Nanobody variants against a peptidase propeptide and YPEB domain-containing protein

The starting design is a nanobody that rests its CDR3 loop on the target, a peptidase propeptide and YPEB domain-containing protein from Gammaproteobacteria. All structures and binding effects here are predictions from computer-built interfaces, not measurements.

Target: MIRKALTIFTLLFLFQAPNALAHGGGHGPIDEGQARALAADVTHQFADSDPGLGFGTLAASWKEIDPEAVKMHVKGAGYYIVSLENKTEGKTLYILMSATGSVFDANFTGEFPKVK

Starting nanobody: QVQLVESGGGSVQAGGSLRLSCAASGSTSSIKTMGWFRQAPGKEREGVAALSTGDGSTYYADSVKGRFTVSLDNAKNTVYLQMNSLKPEDTALYYCAATGINIDSPRFRSLYKYWGQGTQVTVSA

Structure prediction before any mutation:
């Protein structure tokens, strides 16, 4: 329990504390490092409990994705798609977010109807 | 650190309306998204609506779009769910939820850290 809380707390600290005043809709774009960090944090939480997206709770190996396997897959007009390659599971997860850091969707194909 | 208390549930005939309220207290400045979820007997908890506390943008599940409206009263730290044209299929336990992550979707229940205890909505034919 404490180790889980410290892990989540540390990620939230790094994400929330330095960026608490800069978050929110209507702000300028987040940078690539911030986008990748958000995607990793979201993926970790998907491995803690079912996100309700139809694929269930992710396997625990998704909490240990190599930071170098977290990549900016698409940098589009007003949005990012970040990919996370999990070699243990043989799958790649794709996180669709706004360029300002709002999470919109996730899947294992990288294809999102709204941004096609 | 954040506590959420729902109210406004009850019984109504099909076609009727209800307004749910969710009062937030505690460390509310850290909240970026408020959401409404519901769980019918024998079903998984599903997202209904979400609202960004920053710019007030709102997002809805297809099943409630055009019938439900989510809104925020910043002065009272209270989010509302106005439910119009209610159907028996809307019968469920409704939960308010909150997160420090910006979410542009009524989904992603695992990203919500704070949950209320729920308020029952029952819609009879």
């Amino acid at each position: 329990m404490i180790r889980k809380a410290l892990t989540i707390f540390t990620l939230l600290f790094l994400f929330q504390a330095p960026n608490a005043l800069a978050h929110g809709g209507g702000h300028g774009p987040i940078d690539e490092g911030q986008a990748r960090a958000l995607a990793a944090d979201v993926t970790h939480q998907f491995a803690d409990s079912d996100p309700g997206l139809g694929f269930g709770t992710l396997a625990a190996s998704w909490k240990e994705i190599d930071p170098e396997a977290v990549k900016m897959h698409v940098k589009g007009a007003g949005y990012y798609i970040v990919s996370l390659e999990n070699k243990t599971e043989g799958k790649t997860l794709y996180i669709l977010m706004s360029a300002t850091g709002s999470v919109f969707d996730a899947n294992f194909t990288g294809e999102f109807p709204k941004v096609k | 650190q954040v506590q959420l208390v729902e109210s406004g549930g009850g019984s109504v005939q099909a076609g009727g309306s209800l307004r749910l309220s969710c009062a937030a207290s505690g460390s509310t400045s850290s909240i970026k998204t408020m959401g409404w979820f519901r769980q019918a007997p024998g079903k998984e908890r599903e997202g209904v609506a979400a609202l960004s506390t920053g710019d007030g943008s709102t997002y809805y599940a297809d099943s409630v779009k055009g019938r439900f409206t989510v809104s925020l009263d910043n002065a009272k730290n209270t989010v509302y769910l106005q439910m119009n044209s209610l159907k028996p299929e809307d019968t469920a336990l409704y939960y308010c939820a909150a997160t420090g992550i910006n979410i542009d979707s009524p989904r992603f229940r695992s990203l919500y850290k704070y949950w209320g205890q729920g308020t029952q909505v029952t819609v009879s034919a």

Numbering is sequential along each chain, not by an antibody scheme. Binder N102 and D104 make backbone hydrogen bonds to V103 in a target strand. Binder F108 and L111 lie against a target helix at F46, while binder R107 and R109 form salt bridges with target D105 and D50, respectively. Each variant makes swaps in the incumbent, the best design so far, and is compared with it. Swaps are in CDR3 unless noted.

1. What does F108L do? Result: predicted affinity increases, and this variant becomes the incumbent. Leucine keeps phenylalanine's contacts with target F46, L53 and V103 and its backbone hydrogen bond to P51, but gives up target F104 and D105. The pose shifts, suggesting that a smaller hydrophobic side chain lets the loop settle better.

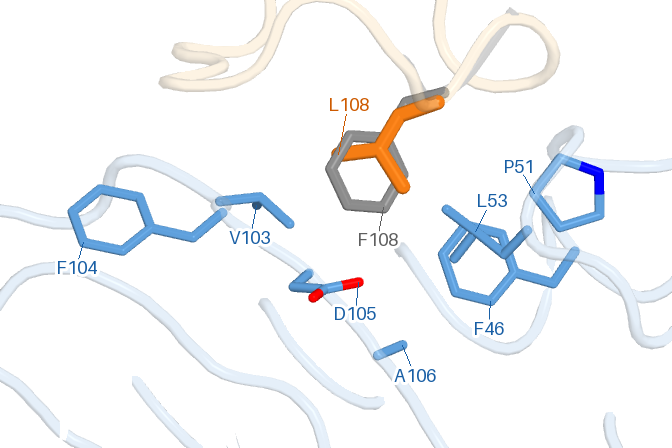
F108L beside target F46, L53 and V103, with the old side chain gray, the new one orange and target residues blue. These views use one predicted model apiece and draw its polar contacts as dashes; the text follows the consensus of the predictions, so the two can differ.

2. How does S52N + D55W + D104E + R107K fare? Result: predicted affinity increases, and all four swaps carry forward. The longer E104 hydrogen-bonds to target S102, which D104 no longer does in the previous incumbent's pose. K107 stays against target L53 but loses the salt bridge to D105. In CDR2, position 52 makes no consistent contact before or after, while W55 now grazes target G25, G26 and H27. The pose also moves, and no swap can be credited alone.

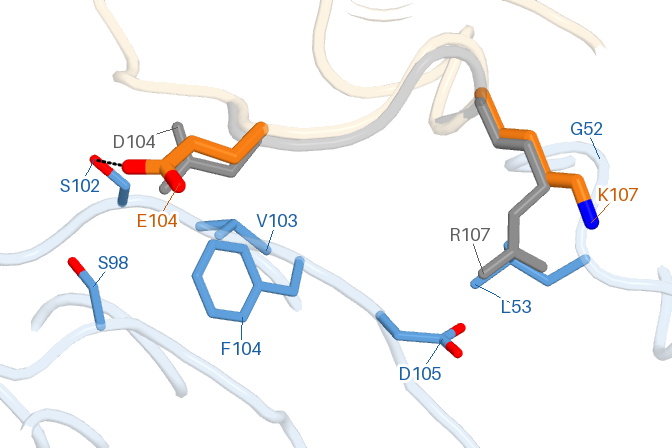
D104E + R107K with target L53, S102, F104 and D105.

3. What about E104L + R109A? Result: predicted affinity decreases sharply, with no reliable pose; the incumbent stays. Leucine cannot supply glutamate's side-chain hydrogen bond to target S102, and alanine cannot replace arginine's salt bridge to target D50. Either loss could contribute.

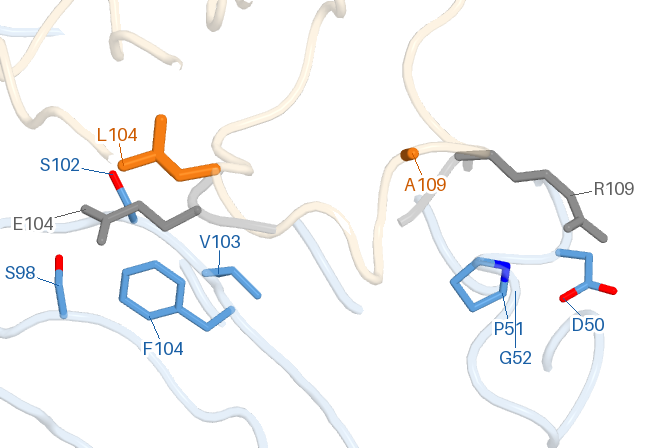
E104L + R109A near target D50, P51 and S102.

4. What follows from N102I? Result: a large decrease in predicted affinity, so asparagine stays. Isoleucine still touches target S102 and keeps the backbone bond to V103, although binder L111 loses contact with target V103. The local contacts do not explain so large a drop; a branched, nonpolar residue may sit poorly here.

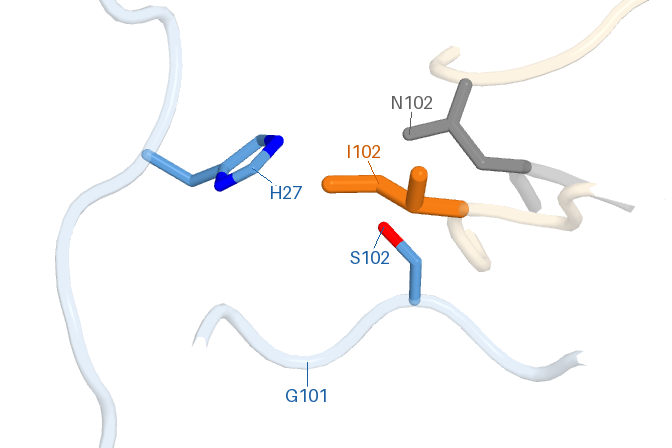
N102I beside target H27, G101 and S102.

5. What happens with W55D + I103L + R109D + S110F? Result: predicted affinity decreases greatly, the pose is uncertain, and nothing is kept. Binder W55 (CDR2) and I103 make only glancing contacts in the incumbent. Aspartate at 109 would face the like charge of target D50, and phenylalanine at 110 might crowd target S49 and P51, but the effects cannot be separated.

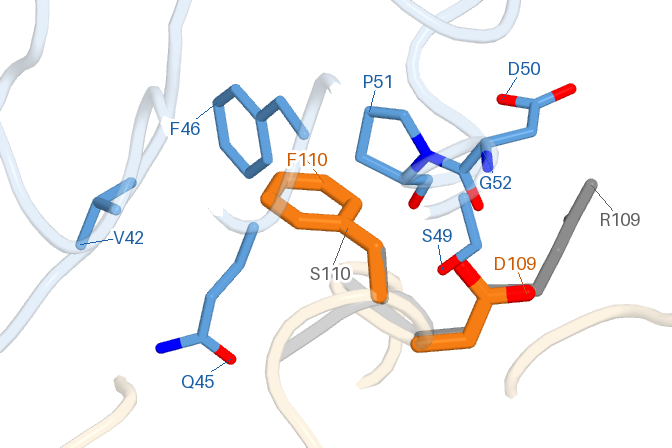
R109D + S110F overlaid on the earlier design's pose, near target S49, D50 and P51.

6. How does L111Y compare? Result: predicted affinity decreases steeply, without a dependable pose, and leucine remains. L111 nestles among target V42, Q45, F46 and V103. Tyrosine's ring and hydroxyl are probably too much for this largely hydrophobic hollow.

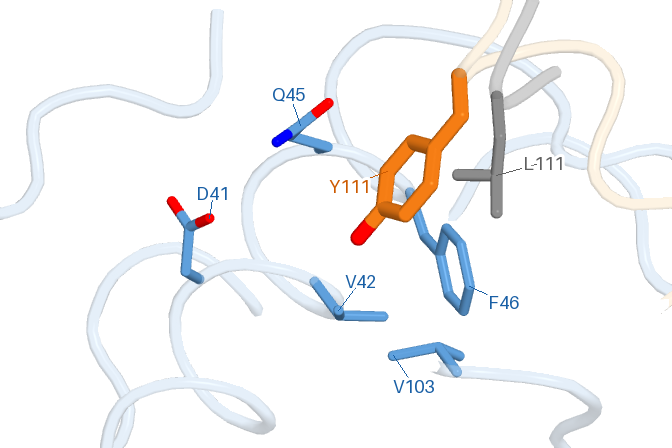
L111Y among target V42, Q45, F46 and V103.

7. What is the effect of S110T? Result: a marked decrease in predicted affinity and no trustworthy pose; the swap is dropped. Serine lies against target S49 and P51. Threonine adds only a methyl group, so branching next to the backbone may be the difficulty, though the contacts cannot show this.

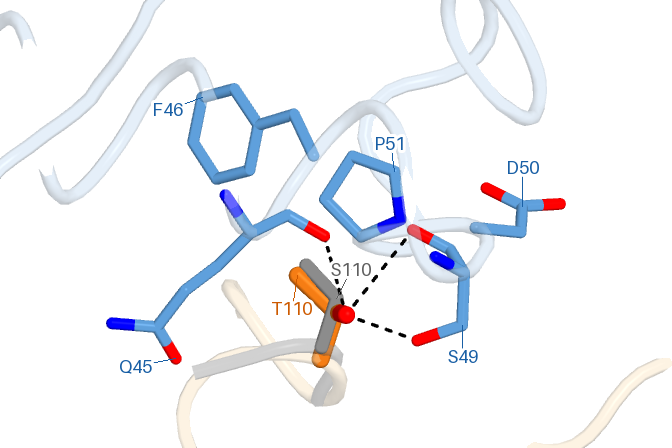
S110T beside target S49, D50 and P51.

8. What about E104D + L108F, restoring two starting residues? Result: predicted affinity decreases strongly, and the incumbent stands. Aspartate loses the hydrogen bond to target S102. Phenylalanine regains target F104 and D105 but loses the backbone bond to P51. As the pose shifts, binder R109 stops packing against target P51 and binder L111 leaves target V103. A side chain that touches more can evidently accompany a poorer overall fit.

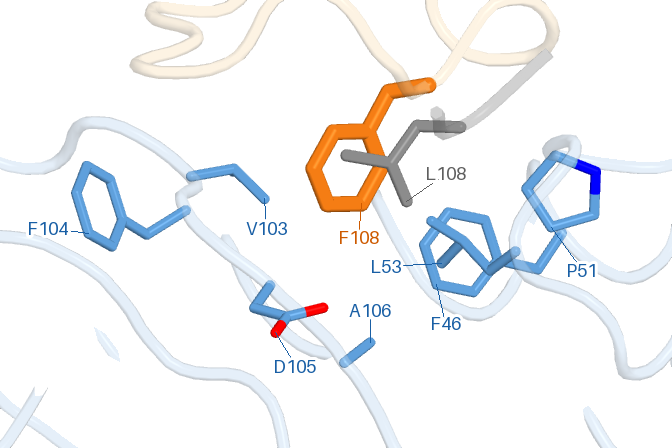
L108F near target F46, P51, F104 and D105.

9. What does E104N change? Result: predicted affinity decreases substantially, so glutamate is retained. Asparagine still lies against target S102 and F104 and keeps the backbone bond to V103, but the other hydrogen bond, to S102, disappears. This single swap suggests that glutamate's reach, charge or both matter.

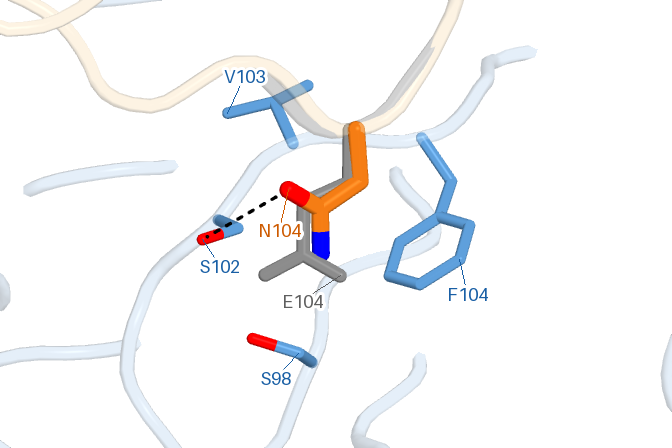
E104N near target S102, V103 and F104, with the old binder overlaid on the new pose.

10. How does L111I perform? Result: a large decrease in predicted affinity, and the incumbent holds. The pose moves, and isoleucine touches target Q45 and F46 but no longer V42 or V103. The two side chains are isomers, so leucine's shape seems to count as well as its hydrophobicity.

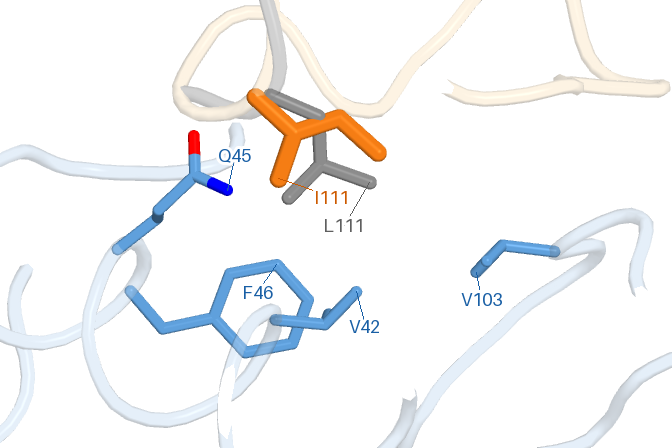
L111I among target V42, Q45, F46 and V103, with the old binder overlaid on the new pose.

11. And L111N? Result: predicted affinity decreases heavily, no pose is convincing, and the swap is discarded. Asparagine branches where leucine does, but its polar amide would probably lack good partners among target V42, F46 and V103.

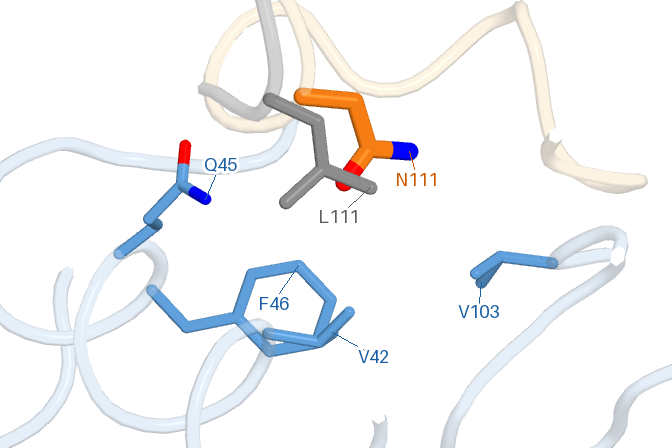
L111N overlaid on the earlier design's pose, near target V42, F46 and V103.

12. What does L108V bring? Result: predicted affinity decreases sharply, leaving leucine in place. Valine keeps only target F46, losing L53, V103 and the backbone bond to P51. Neighboring binder R109 also loses its hydrogen bond to the target D50 backbone and its packing against P51. Valine appears too short to span the patch.

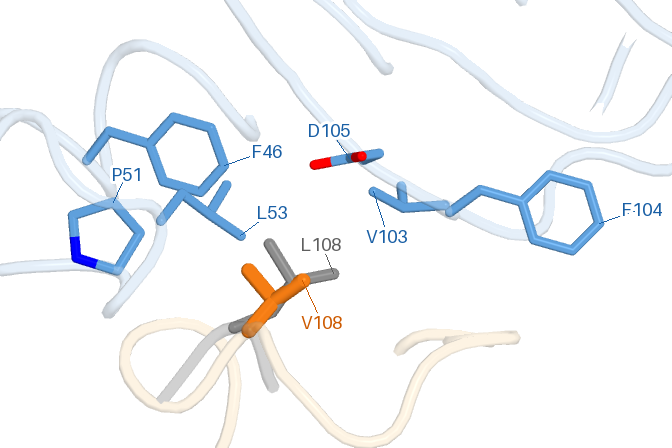
L108V near target F46, P51, L53 and V103.

13. What happens with N102S + S110P? Result: predicted affinity increases, giving a new incumbent. Binder S102 keeps asparagine's contacts and adds a hydrogen bond to target S102. Proline keeps target S49 and P51 while also reaching Q45, F46 and D50, and its ring may stiffen the loop. In the shifted pose, binder R109 loses its salt bridge to target D50 and its backbone bond and packing with P51, so these look dispensable here. Neither swap is tested alone.

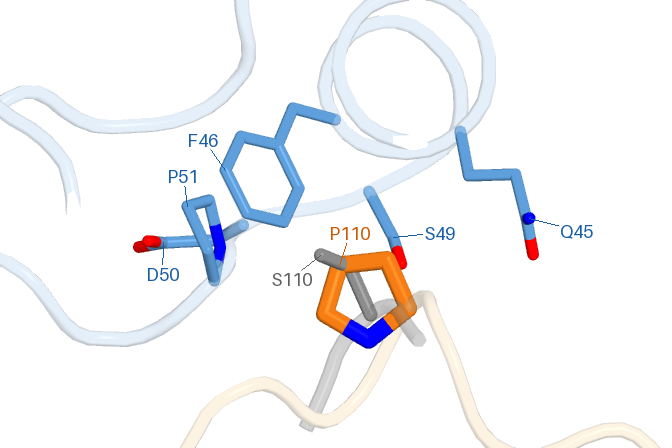
S110P against target Q45, F46, S49, D50 and P51.

14. How does I101M + I103V + P110R + L111I fare? Result: predicted affinity decreases greatly, with the placement in doubt; none is adopted. Binder I101 and I103 only brush the target, whereas P110 and L111 sit together against its helix. L111I is already unfavorable alone in an earlier incumbent, and flexible arginine may be a poor replacement for proline's compact ring.

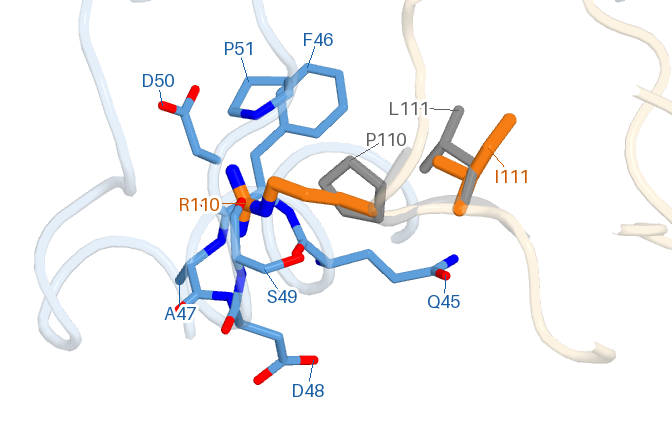
P110R + L111I overlaid on the earlier design's pose, near target Q45, F46 and S49.

15. What about E104L + S105D + K107R + L111D? Result: a steep decrease in predicted affinity and no reliable pose, so the incumbent stays. Binder S105 only grazes the target strand, and K107 rests on target L53. Likelier causes are removing the hydrogen bond to target S102 and putting a charge into leucine's hollow by target V42 and F46.

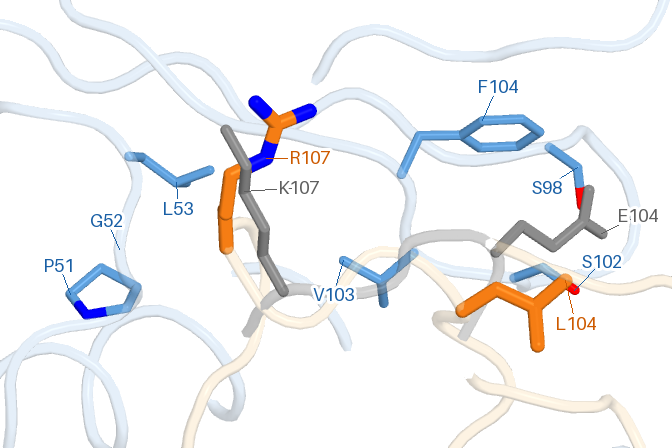
E104L + K107R overlaid on the earlier design's pose, near target L53, S102 and F104.

16. What does W55F + E104F do? Result: predicted affinity decreases markedly, the pose is unresolved, and both swaps are dropped. Binder W55, in CDR2, has no lasting target contact in this incumbent. Suspicion therefore falls on position 104, where phenylalanine cannot make glutamate's side-chain hydrogen bond to target S102.

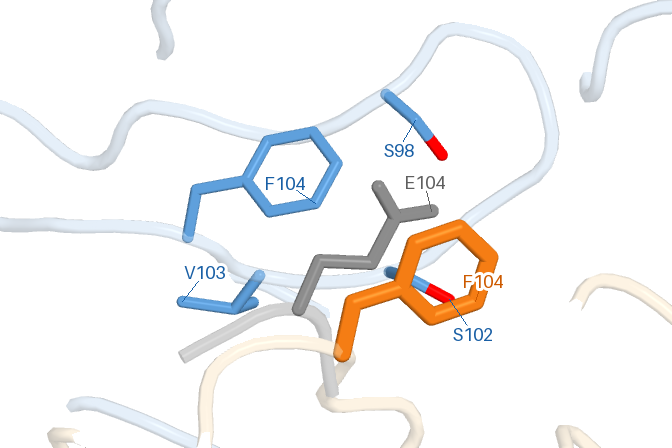
E104F beside target S102, V103 and F104.

17. How does W55L + P110I compare? Result: a large decrease in predicted affinity, without a credible pose; the incumbent is unchanged. Position 55 in CDR2 again has no regular contact to lose. Isoleucine replaces proline between the target's helix and loop, and like threonine it branches beside the backbone. That may be the problem, though the swap is not isolated.

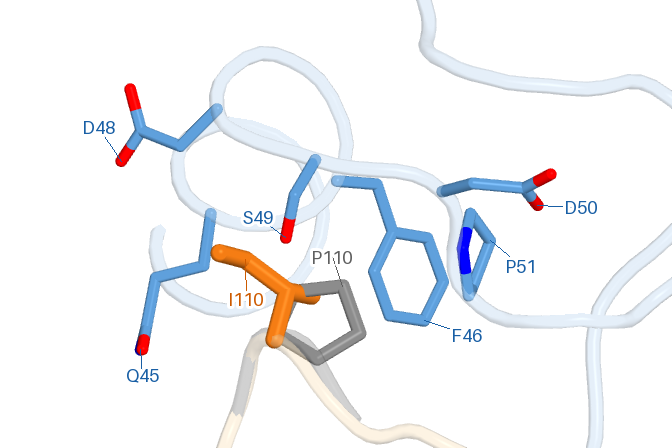
P110I overlaid on the earlier design's pose, near target Q45, F46, S49 and P51.

The best design overall is variant 13, carrying S52N + D55W + N102S + D104E + R107K + F108L + S110P. Its predicted affinity is far higher than that of the start, and its interface is modelled with confidence.

Final nanobody: QVQLVESGGGSVQAGGSLRLSCAASGSTSSIKTMGWFRQAPGKEREGVAALNTGWGSTYYADSVKGRFTVSLDNAKNTVYLQMNSLKPEDTALYYCAATGISIESPKLRPLYKYWGQGTQVTVSA

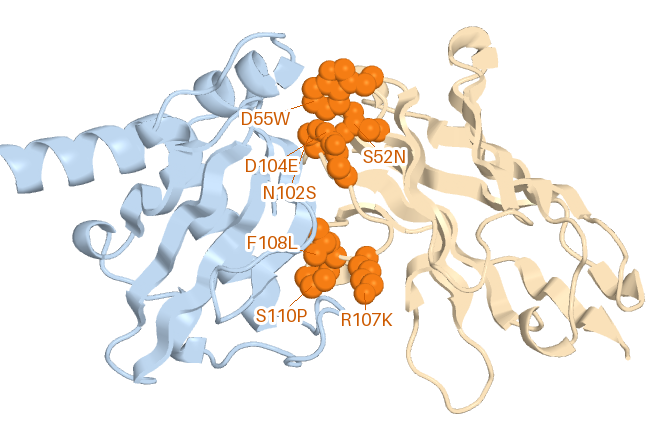
The final complex, with the target pale blue, the binder pale orange and side chains that differ from the start as orange spheres.

What does this target want from a binder? The predictions favor a CDR3 that pairs with the target strand and covers the hydrophobic patch beside it. Binder positions 102 and 104 bond to the backbone of target V103, with serine and glutamate, respectively, also hydrogen-bonding to target S102. Leucine is favored at 108, spanning target F46, L53 and V103, and at 111, among target V42, Q45, F46 and V103. Compact proline at 110 fits between helix and loop, and lysine at 107 rests on target L53, though both arrive with other swaps.

The predictions disfavor isoleucine at 102, shorter or nonpolar residues at 104, and side chains that are bulky or branch beside the backbone at 110. At 108 and 111, every alternative tried does worse than leucine, whether larger, smaller, polar or merely differently branched. Close fit appears to matter more than keeping the starting salt bridges.